Target, the PAZ domain-containing protein from Triticinae: MGLSLNIDMSSTAFIEALPVIDFVAQILGKDVMSRPLSDANRIKIKKALRGVKVEVTHRENVRRKYRISGVTAQPTHELIFPIDDQMNMKSVVEYFKEMYGFTIQQSHLPCLMVGNQKKANYLPMEPARLLRVRDTQRG

Starting design, an antibody Fv with heavy-chain residues prefixed H: and light-chain residues L:, each chain numbered sequentially: VH: EVQLQQSGAELVRPGASVKLSCTASGFTFTNYLSHWVKQRPEQGLEWIGRILMSQGLIRYAPKFQDKATITADTSSNTAYLQLSSLTSEDTAVYYCTRGNRDKVNLMNYWGQGTTLTVSS VL: DIQMTQTTSSLSASLGDRVTISCRASQDVGDKLNWYQQKPDGTVKLLIYYATNLQSGVPSRFSGSGSGTDYSLTISNLEQEDIATYFCQQSRNSPFTFGGGTKVEIK

Predicted complex (target, then binder):
Amino acid sequence: MGLSLNIDMSSTAFIEALPVIDFVAQILGKDVMSRPLSDANRIKIKKALRGVKVEVTHRENVRRKYRISGVTAQPTHELIFPIDDQMNMKSVVEYFKEMYGFTIQQSHLPCLMVGNQKKANYLPMEPARLLRVRDTQRG
Amino acid sequence: EVQLQQSGAELVRPGASVKLSCTASGFTFTNYLSHWVKQRPEQGLEWIGRILMSQGLIRYAPKFQDKATITADTSSNTAYLQLSSLTSEDTAVYYCTRGNRDKVNLMNYWGQGTTLTVSS
Amino acid sequence: DIQMTQTTSSLSASLGDRVTISCRASQDVGDKLNWYQQKPDGTVKLLIYYATNLQSGVPSRFSGSGSGTDYSLTISNLEQEDIATYFCQQSRNSPFTFGGGTKVEIK
């Protein structure tokens, strides 16, 4: 049967709203998260997060969803990017404070790289929550 | 400590070109915005442009677009300002500056300035 | 381009005076207004950033105020070392632009 009842839950998303910070802490350990990440640890979380969907919590009126394409090599506090076509620059830390009133507390951690556009967008881990869409499979 | 050491005074003829340098110590220049500022007597301060060395992102003020060329050498931690087709209007002190890590468009640190005199 | 105007090009004041320097932008700069001090020897340093924030190491007698297009720098108790030229500057949009400067002298 095509599961008209949806008993196998194959068409039903199960969303796990786990903060990305907590997920990364589960992978690396809480004490590792208090320090800048080694290249090995950065690669480990990149592999774990690539392709995963997230939603953002720093915007009160909008819950946008993104797919993670990677993590930055630099910590968040070192990231500078153009905010418009006139090449006006901002740091990620300042941008989130000014645009969203969001103060990044763990700016030593890498940013997520998100989006599927021509330019990568930076998303700090702190305002991101995992969206884990799981199909319940029936064997 | 953060220091910006600029090259020495220059006396050049009209029509020539000159290349001024700014070498940073106490930090890695490549991940900061570095700005160039011109000061003529009675004319005040004018922003020439800036570079982000790590990404090769250069922006000029429109009035300097055809006058100035900003370059950098990451291996020597040095930024350069080249000025072409010099005229008496180019006689000025030229400062290099460095921005803040998170407030990147501020000019927190200033070099000592380089005096350029264009005289026939 | 955003024009920055400091209508007072020089002023004289006595030690201990309260001195206020004005700056006007040709359009709203969204608090991205900074103040620099240039000493007679040419040394330049940042005093105030984003209209009101005191840069680290700057004496508390300096303060900034204003919003939109109108901004001021105040020295609450003028000292000999404050003899300098003070420039406002907007960092809202490139090209970043400076006011013409206000020279402060002791009379």

Every structure described here is a computed model, and every change in binding is a computational estimate made from such predicted interfaces; nothing has been measured.

## Candidate 1: H:Asn31, H:Arg59 and L:Thr52

The starting design is the first current lead. Three replacements enter together: H:asparagine 31 to serine in CDR-H1, H:arginine 59 to lysine in CDR-H2, and L:threonine 52 to asparagine in CDR-L2. Computed binding goes up, and all three are carried forward. H:Arg59 uses its side chain to hydrogen-bond the backbone of target Gln86, whereas H:Lys59 makes only light contact with Gln86 and Met87 in this model. H:Ser31 keeps the faint contact of its predecessor with target Glu78 and Ile80, and L:52 has no lasting contact before or after. The contacts do not explain the gain, and it cannot be assigned to any one replacement.

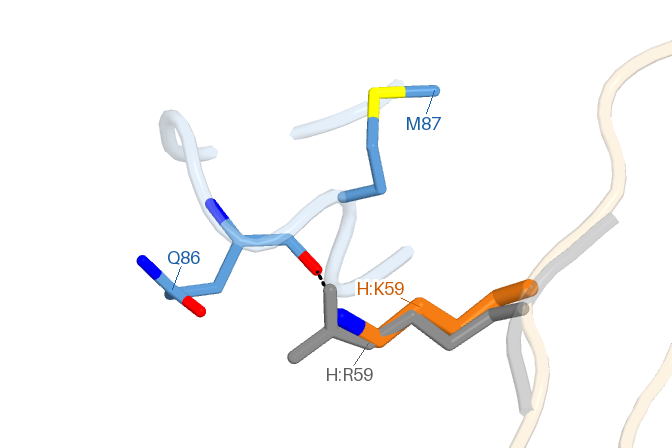
Close-up of H:arginine 59 to lysine, with the old side chain in gray, the new one in orange, and target Gln86 and Met87 in blue. Here and below, any dashes link polar atoms that lie close in one sampled model; a bond that most other predictions lack is treated as absent in the text.

## Candidate 2: H:Leu57, H:Arg101 and L:Lys32

This candidate combines H:leucine 57 to phenylalanine in CDR-H2, H:arginine 101 to methionine in CDR-H3, and L:lysine 32 to arginine in CDR-L1. It comes out far behind in the prediction, so the current lead stands. In the lead, H:Leu57 lies against target Met87, H:Arg101 lightly touches His77, Glu78 and Ser91, and L:Lys32 forms a salt bridge with Glu98. The model does not place the new complex reliably, so the replacement contacts cannot be read. One plausible contributor is the loss of positive charge at H:101, close to the acidic Glu78, but the three changes are not separated.

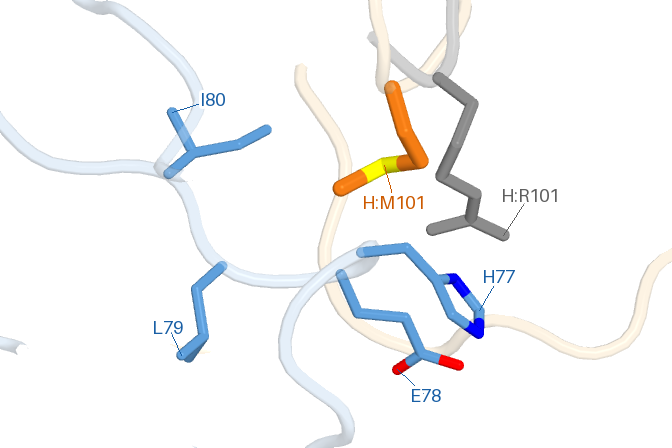
Close-up of H:arginine 101 to methionine, with target His77, Glu78, Leu79 and Ile80.

## Candidate 3: H:Asn105

A single replacement in CDR-H3, H:asparagine 105 to valine, is tried next. It is disfavored by the calculation, and asparagine stays. The H:Asn105 side chain hydrogen-bonds the backbone of target Met89; H:Val105 keeps only a slight touch on that residue. Elsewhere, H:Arg101 gains a salt bridge with target Glu78, and its backbone gains a hydrogen bond to Ser91, yet these additions do not rescue the prediction. The likely reason is polarity: valine's side chain cannot hydrogen-bond, so the link to Met89 is lost.

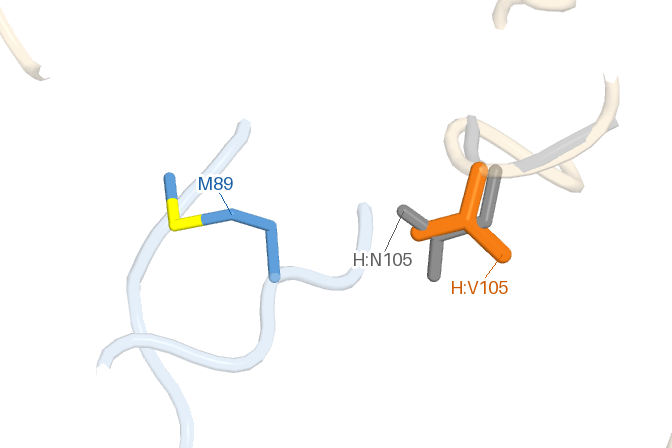
Close-up of H:asparagine 105 to valine beside target Met89.

## Candidate 4: H:Leu57, H:Lys103 and H:Asn105

Three heavy-chain replacements arrive together: H:leucine 57 to histidine in CDR-H2, with H:lysine 103 to tyrosine and H:asparagine 105 to aspartate in CDR-H3. The predicted effect is strongly negative, and none is kept. The lead has H:Leu57 against target Met87, H:Lys103 against Glu94, and the H:Asn105 side chain hydrogen-bonded to the backbone of Met89. No dependable placement emerges for the altered complex, so what the new side chains do is unknown. Histidine is more polar than leucine and may suit the nonpolar Met87 less well, but the drop belongs to the set as a whole.

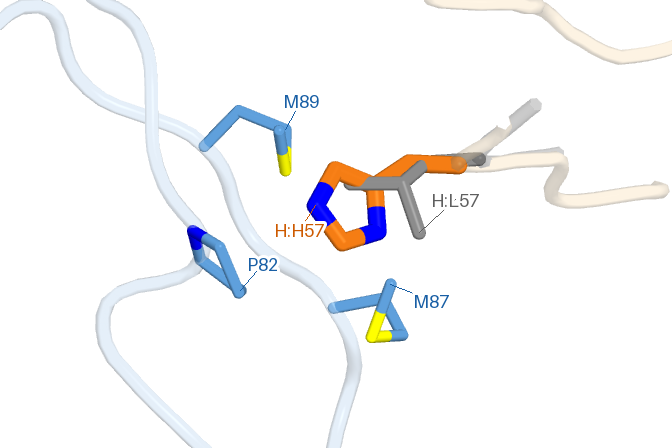
Close-up of H:leucine 57 to histidine, with target Pro82, Met87 and Met89.

## Candidate 5: H:Lys103

Here H:lysine 103 in CDR-H3 is changed to serine on its own. Computed binding stays about level, and lysine is retained. The long H:Lys103 side chain rests against target Glu94, while the shorter H:Ser103 scarcely reaches it. Around it the loop's contacts are redistributed: H:Arg101 gains a hydrogen bond to target His77 and a backbone hydrogen bond to Ser91, while H:Asp102 loses its own backbone bond to Ser91. The gains may offset the lost contact with Glu94.

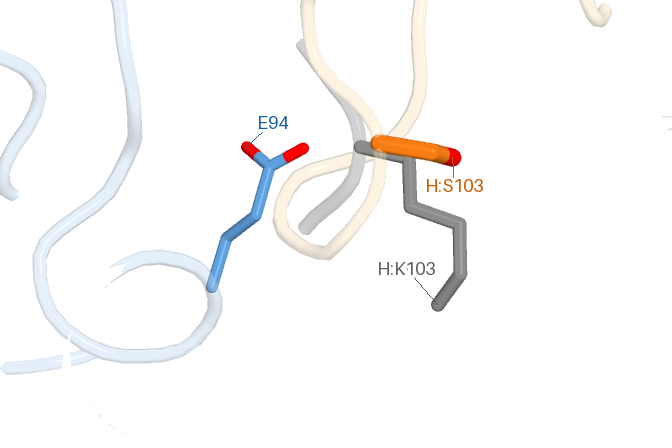
Close-up of H:lysine 103 to serine near target Glu94.

## Candidate 6: H:Asp102

The next replacement, H:aspartate 102 to isoleucine, sits in the middle of CDR-H3. It is favored by the calculation, and H:Ile102 joins the current lead. Before the change, the recorded contact is a hydrogen bond from the backbone of H:Asp102 to target Ser91. That bond survives, and the isoleucine side chain adds contact with target His77, Val93 and Glu94. A probable reason is that a nonpolar side chain suits Val93 better than a charged one.

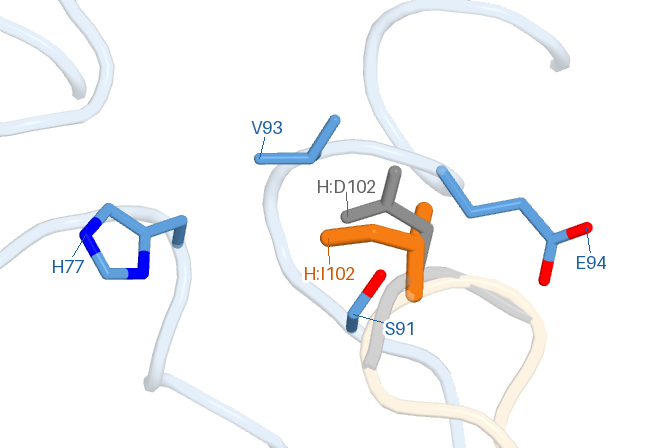
Close-up of H:aspartate 102 to isoleucine, with target His77, Ser91, Val93 and Glu94.

## Candidate 7: H:Ile102

The same position is revisited with H:isoleucine 102 to threonine. This candidate comes out behind in the prediction, and isoleucine remains. H:Thr102 preserves the backbone hydrogen bond to target Ser91 and still meets Val93, but the contacts with His77 and Glu94 disappear. Threonine is smaller and more polar than isoleucine, which probably accounts for the reduced contact.

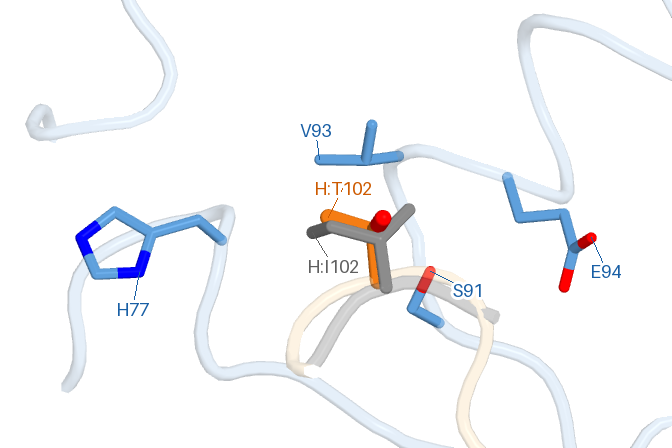
Close-up of H:isoleucine 102 to threonine, with target His77, Ser91, Val93 and Glu94.

## Candidate 8: H:Ser31

In CDR-H1, H:serine 31 is replaced by glycine, which removes the side chain almost entirely. The calculation sees essentially no difference, and serine is kept. Both residues make only marginal contact with target Ile80. With so little touching the target at this position, there is probably little for the side chain to contribute.

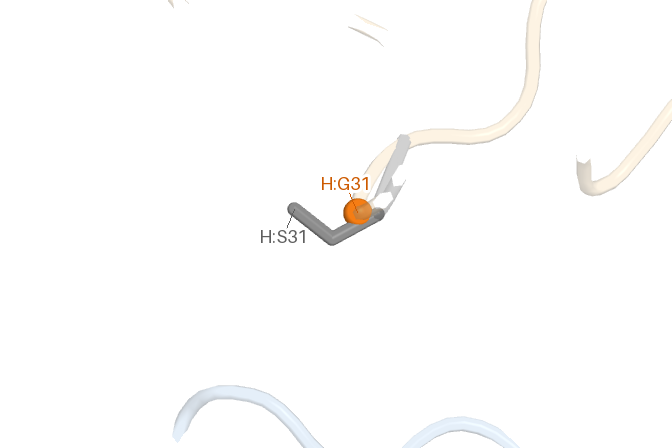
Close-up of H:serine 31 to glycine, where no target residue is close enough to be drawn.

## Candidate 9: H:Arg101, H:Val104 and L:Asn93

Two CDR-H3 replacements, H:arginine 101 to leucine and H:valine 104 to proline, are joined by L:asparagine 93 to lysine in CDR-L3. Computed binding goes down sharply, and the current lead is unchanged. H:Leu101 still contacts target Glu78, and L:Lys93 touches Asn88 as faintly as asparagine did. The clearest local change is at H:104, where valine spans target Ile80, Met89, Lys90 and Ser91 but proline meets only Ile80. Glu94 also loses its contacts with H:Ile102 and H:Lys103, and the H:Gln55 hydrogen bond to the Ile80 backbone is gone. This broad loss of contact probably underlies the result, though no single replacement can be held responsible.

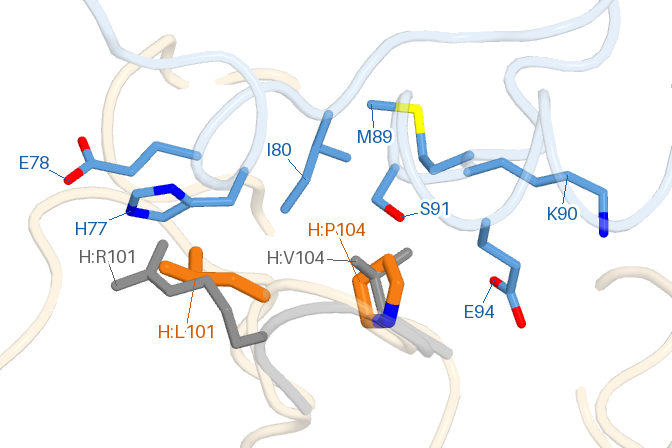
Close-up of H:valine 104 to proline and H:arginine 101 to leucine, with target His77, Glu78, Ile80, Met89, Lys90, Ser91 and Glu94.

## Candidate 10: H:Ile102, L:Tyr50 and L:Ser94

This set pairs H:isoleucine 102 to leucine in CDR-H3 with two light-chain replacements, L:tyrosine 50 to aspartate in CDR-L2 and L:serine 94 to threonine in CDR-L3. It is heavily disfavored by the calculation, and all three are dropped. H:Leu102 still meets target Val93 but loses His77, Glu94 and the backbone hydrogen bond to Ser91. L:Tyr50 hydrogen-bonds and lies against Glu94, whereas L:Asp50 has no lasting contact. L:Thr94 keeps its backbone bond to Asn88 but not the additional hydrogen bond that serine makes there. A new salt bridge between H:Lys103 and Glu98 does not compensate. Placing negatively charged aspartate near Glu94 is a likely handicap, but its share is not isolated.

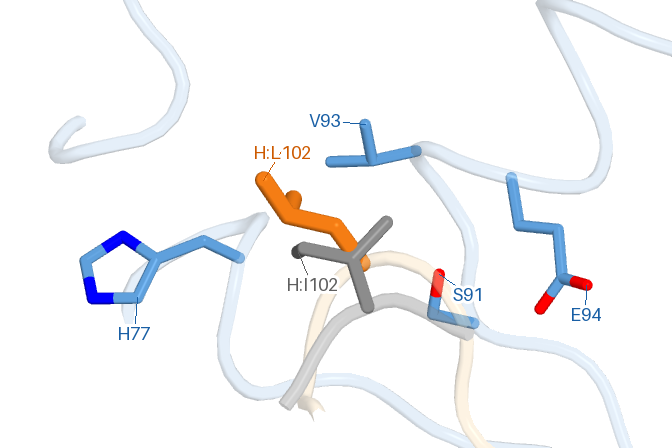
Close-up of H:isoleucine 102 to leucine, with target His77, Ser91, Val93 and Glu94.

## Candidate 11: L:Arg92

In CDR-L3, L:arginine 92 is exchanged for tyrosine. The prediction is practically unmoved, and arginine stays. L:Arg92 only grazes target Asn88, and L:Tyr92 has no sustained contact at all. Swapping a charged side chain for an aromatic one probably matters little where neither engages the target.

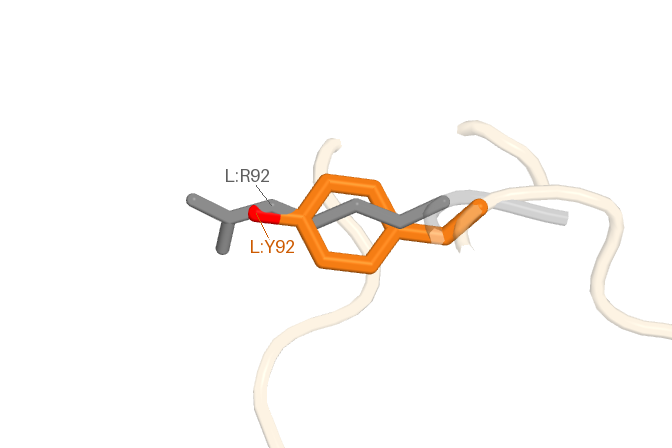
Close-up of L:arginine 92 to tyrosine, where no target residue is close enough to be drawn.

## Candidate 12: H:Val104, L:Tyr50 and L:Asn93

The replacements are H:valine 104 to phenylalanine in CDR-H3, L:tyrosine 50 to glutamine in CDR-L2, and L:asparagine 93 to proline in CDR-L3. The candidate falls far behind in the prediction, and the lead keeps its original residues. There, H:Val104 contacts target Ile80, Met89, Lys90 and Ser91, L:Tyr50 engages Glu94, and L:Asn93 lightly touches Asn88. The modelled pose of the new complex is too uncertain to show what takes their place. Phenylalanine is much larger than valine and may not fit among so many neighbors, but this remains a guess about one member of a group of three.

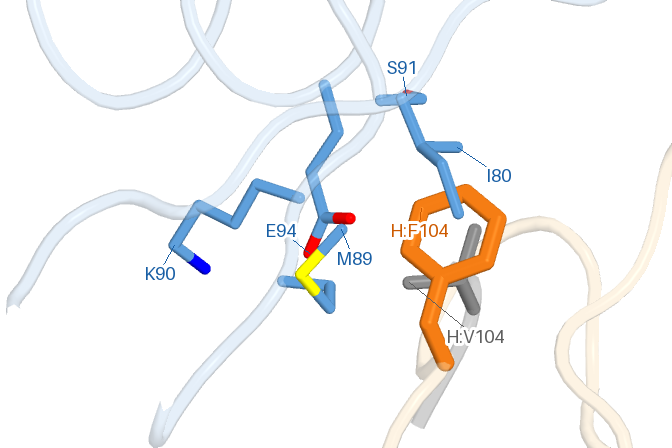
Close-up of H:valine 104 to phenylalanine, with target Ile80, Met89, Lys90, Ser91 and Glu94.

## Candidate 13: H:Ile102

H:isoleucine 102 is now replaced by serine, with nothing else altered. The predicted effect is strongly negative, and isoleucine is retained. The backbone hydrogen bond to target Ser91 persists, but every side-chain contact with His77, Val93 and Glu94 vanishes. Serine is small and polar, so it probably cannot supply the nonpolar contact that isoleucine provides. The backbone bond alone is evidently not enough to hold the prediction up.

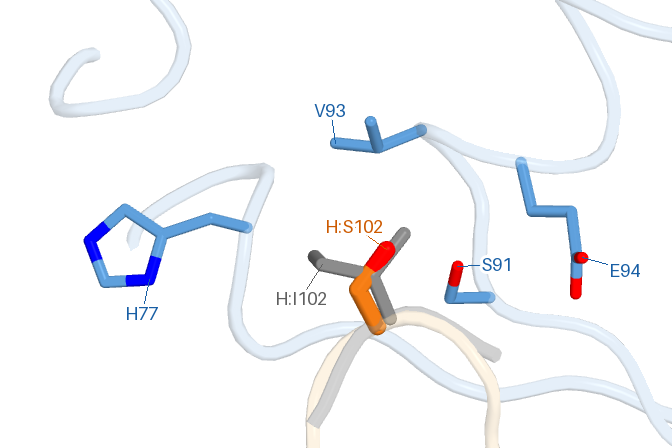
Close-up of H:isoleucine 102 to serine, with target His77, Ser91, Val93 and Glu94.

## Candidate 14: H:Leu106

Near the end of CDR-H3, H:leucine 106 becomes valine. This candidate comes out ahead in the prediction, and H:Val106 is carried forward. Neither side chain has a lasting contact with the target. Elsewhere, H:Lys103 gives up its contact with target Glu94, and L:Lys32 is no longer noted as lying close to the like-charged Lys90. Easing that repulsion may help, but the contacts do not firmly explain the improvement.

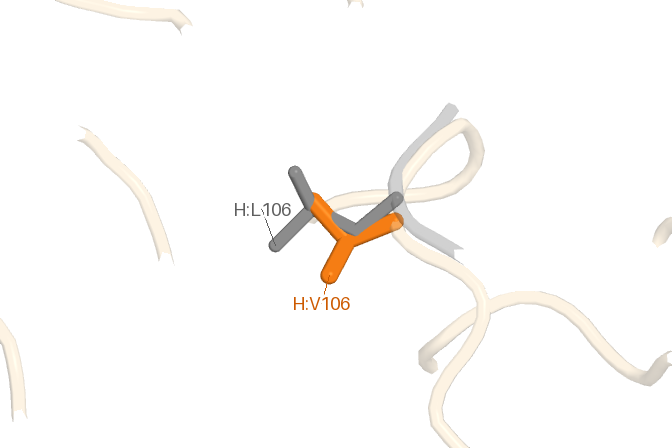
Close-up of H:leucine 106 to valine, where no target residue is close enough to be drawn.

## Candidate 15: H:Leu33

H:leucine 33 in CDR-H1 is replaced by its isomer isoleucine. Computed binding goes down, and leucine is kept. H:Leu33 lies against target Met89; H:Ile33 retains that contact and adds Ile80, while H:Val104 loses its contact with Ser91. The two side chains are equally nonpolar and differ only in shape, so the contacts give no clear account of the decline.

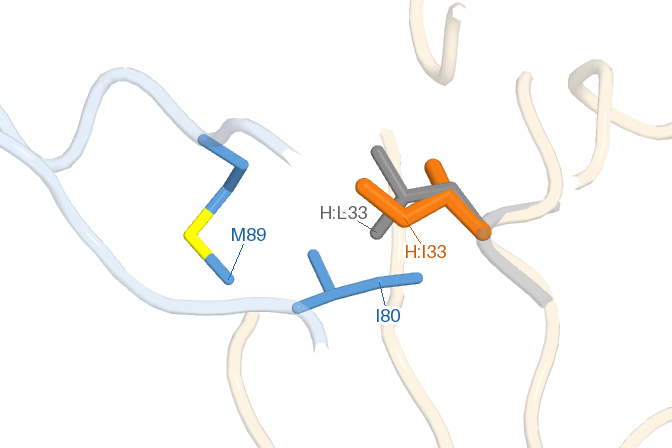
Close-up of H:leucine 33 to isoleucine, with target Ile80 and Met89.

## Candidate 16: H:Arg50

In CDR-H2, H:arginine 50 is shortened to threonine. The outcome is close to neutral in the calculation, and arginine remains. The H:Arg50 side chain hydrogen-bonds the backbone of target Met87 and lies against Met89; H:Thr50 does neither. In exchange, H:Leu33 reaches target Ile80 and H:Lys59 settles against Met87. These new contacts may make up for the ones that threonine is too small to maintain.

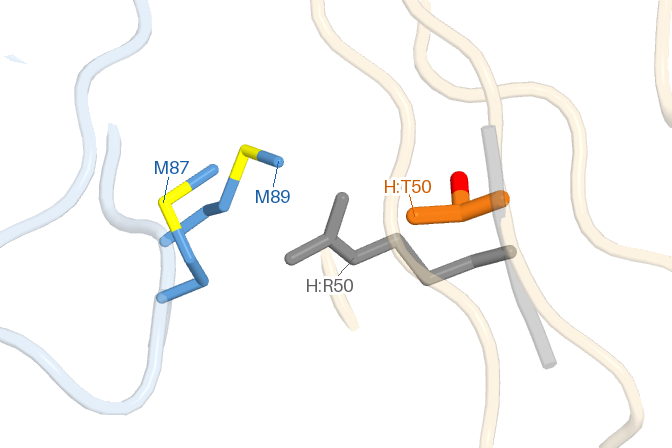
Close-up of H:arginine 50 to threonine, with target Met87 and Met89.

## Candidate 17: H:Arg50, H:Lys59 and H:Val104

Two CDR-H2 replacements, H:arginine 50 to leucine and H:lysine 59 to leucine, accompany H:valine 104 to phenylalanine in CDR-H3. The set is strongly disfavored by the calculation, and none of it is adopted. In the lead, the side chains of H:Arg50 and H:Lys59 hydrogen-bond the backbones of target Met87 and Gln86, and H:Val104 covers Ile80, Met89, Lys90 and Ser91. The altered complex has no trustworthy placement. Leucine side chains cannot hydrogen-bond, so losing both polar links may contribute, alongside whatever the bulkier phenylalanine does.

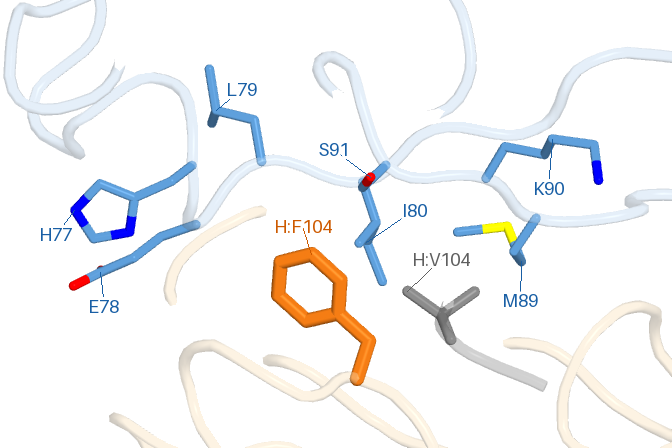
Close-up of H:valine 104 to phenylalanine, with target His77, Glu78, Leu79, Ile80, Met89, Lys90 and Ser91.

## The final design

The best design overall is the lead established by candidate 14. It carries H:Ser31, H:Lys59, H:Ile102, H:Val106 and L:Asn52, and its predicted binding is far better than that of the starting design.

Final design, heavy and light chains: VH: EVQLQQSGAELVRPGASVKLSCTASGFTFTSYLSHWVKQRPEQGLEWIGRILMSQGLIKYAPKFQDKATITADTSSNTAYLQLSSLTSEDTAVYYCTRGNRIKVNVMNYWGQGTTLTVSS VL: DIQMTQTTSSLSASLGDRVTISCRASQDVGDKLNWYQQKPDGTVKLLIYYANNLQSGVPSRFSGSGSGTDYSLTISNLEQEDIATYFCQQSRNSPFTFGGGTKVEIK

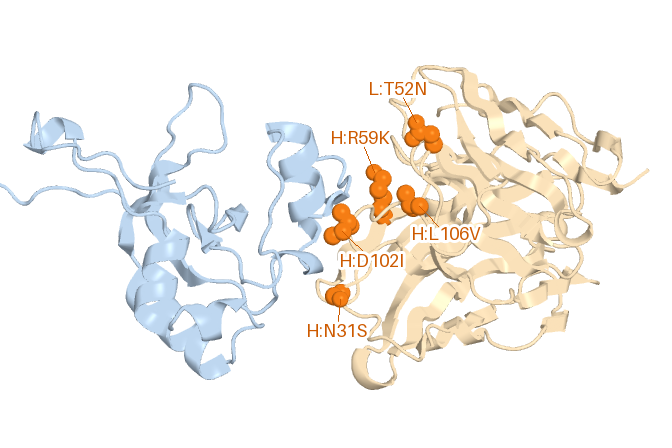
The whole final complex, with the target in pale blue, the binder in pale orange, and the side chains that differ from the start as orange spheres.

## What this target wants from a binder

The predictions favor a heavy chain that lays nonpolar side chains along target Ile80, Met87, Met89 and Val93 while hydrogen-bonding the nearby backbone. H:102 gives the clearest lesson: isoleucine is preferred to aspartate, threonine and serine, each compared singly, so a sizeable nonpolar side chain is the safer choice. Leucine there was tested only in a failing group.

At H:105, asparagine is worth keeping for its side-chain bond to the Met89 backbone, since valine alone costs predicted binding. H:33 favors leucine over isoleucine, for reasons the contacts leave open. H:Val104 touches four target residues, and every set that replaced it with proline or phenylalanine fared far worse, though always with other changes present. The same caution covers H:Leu57 against Met87 and L:Tyr50 against Glu94, where acidic replacements look especially risky. H:Leu52 against Ile80, H:Gln55 bonded to the Ile80 backbone, and the salt bridge from L:Lys32 to Glu98 also belong to the final interface, but none was tested alone.

Other positions are more forgiving. H:31, H:103 and L:92 tolerate the single replacements tried, and H:Arg50 can become threonine with little predicted cost despite its visible contacts. H:59 accepts lysine as part of a favorable set, while leucine appears only in an unfavorable one. Finally, valine at H:106 is favored without touching the target, a reminder that contacts alone do not account for every predicted gain.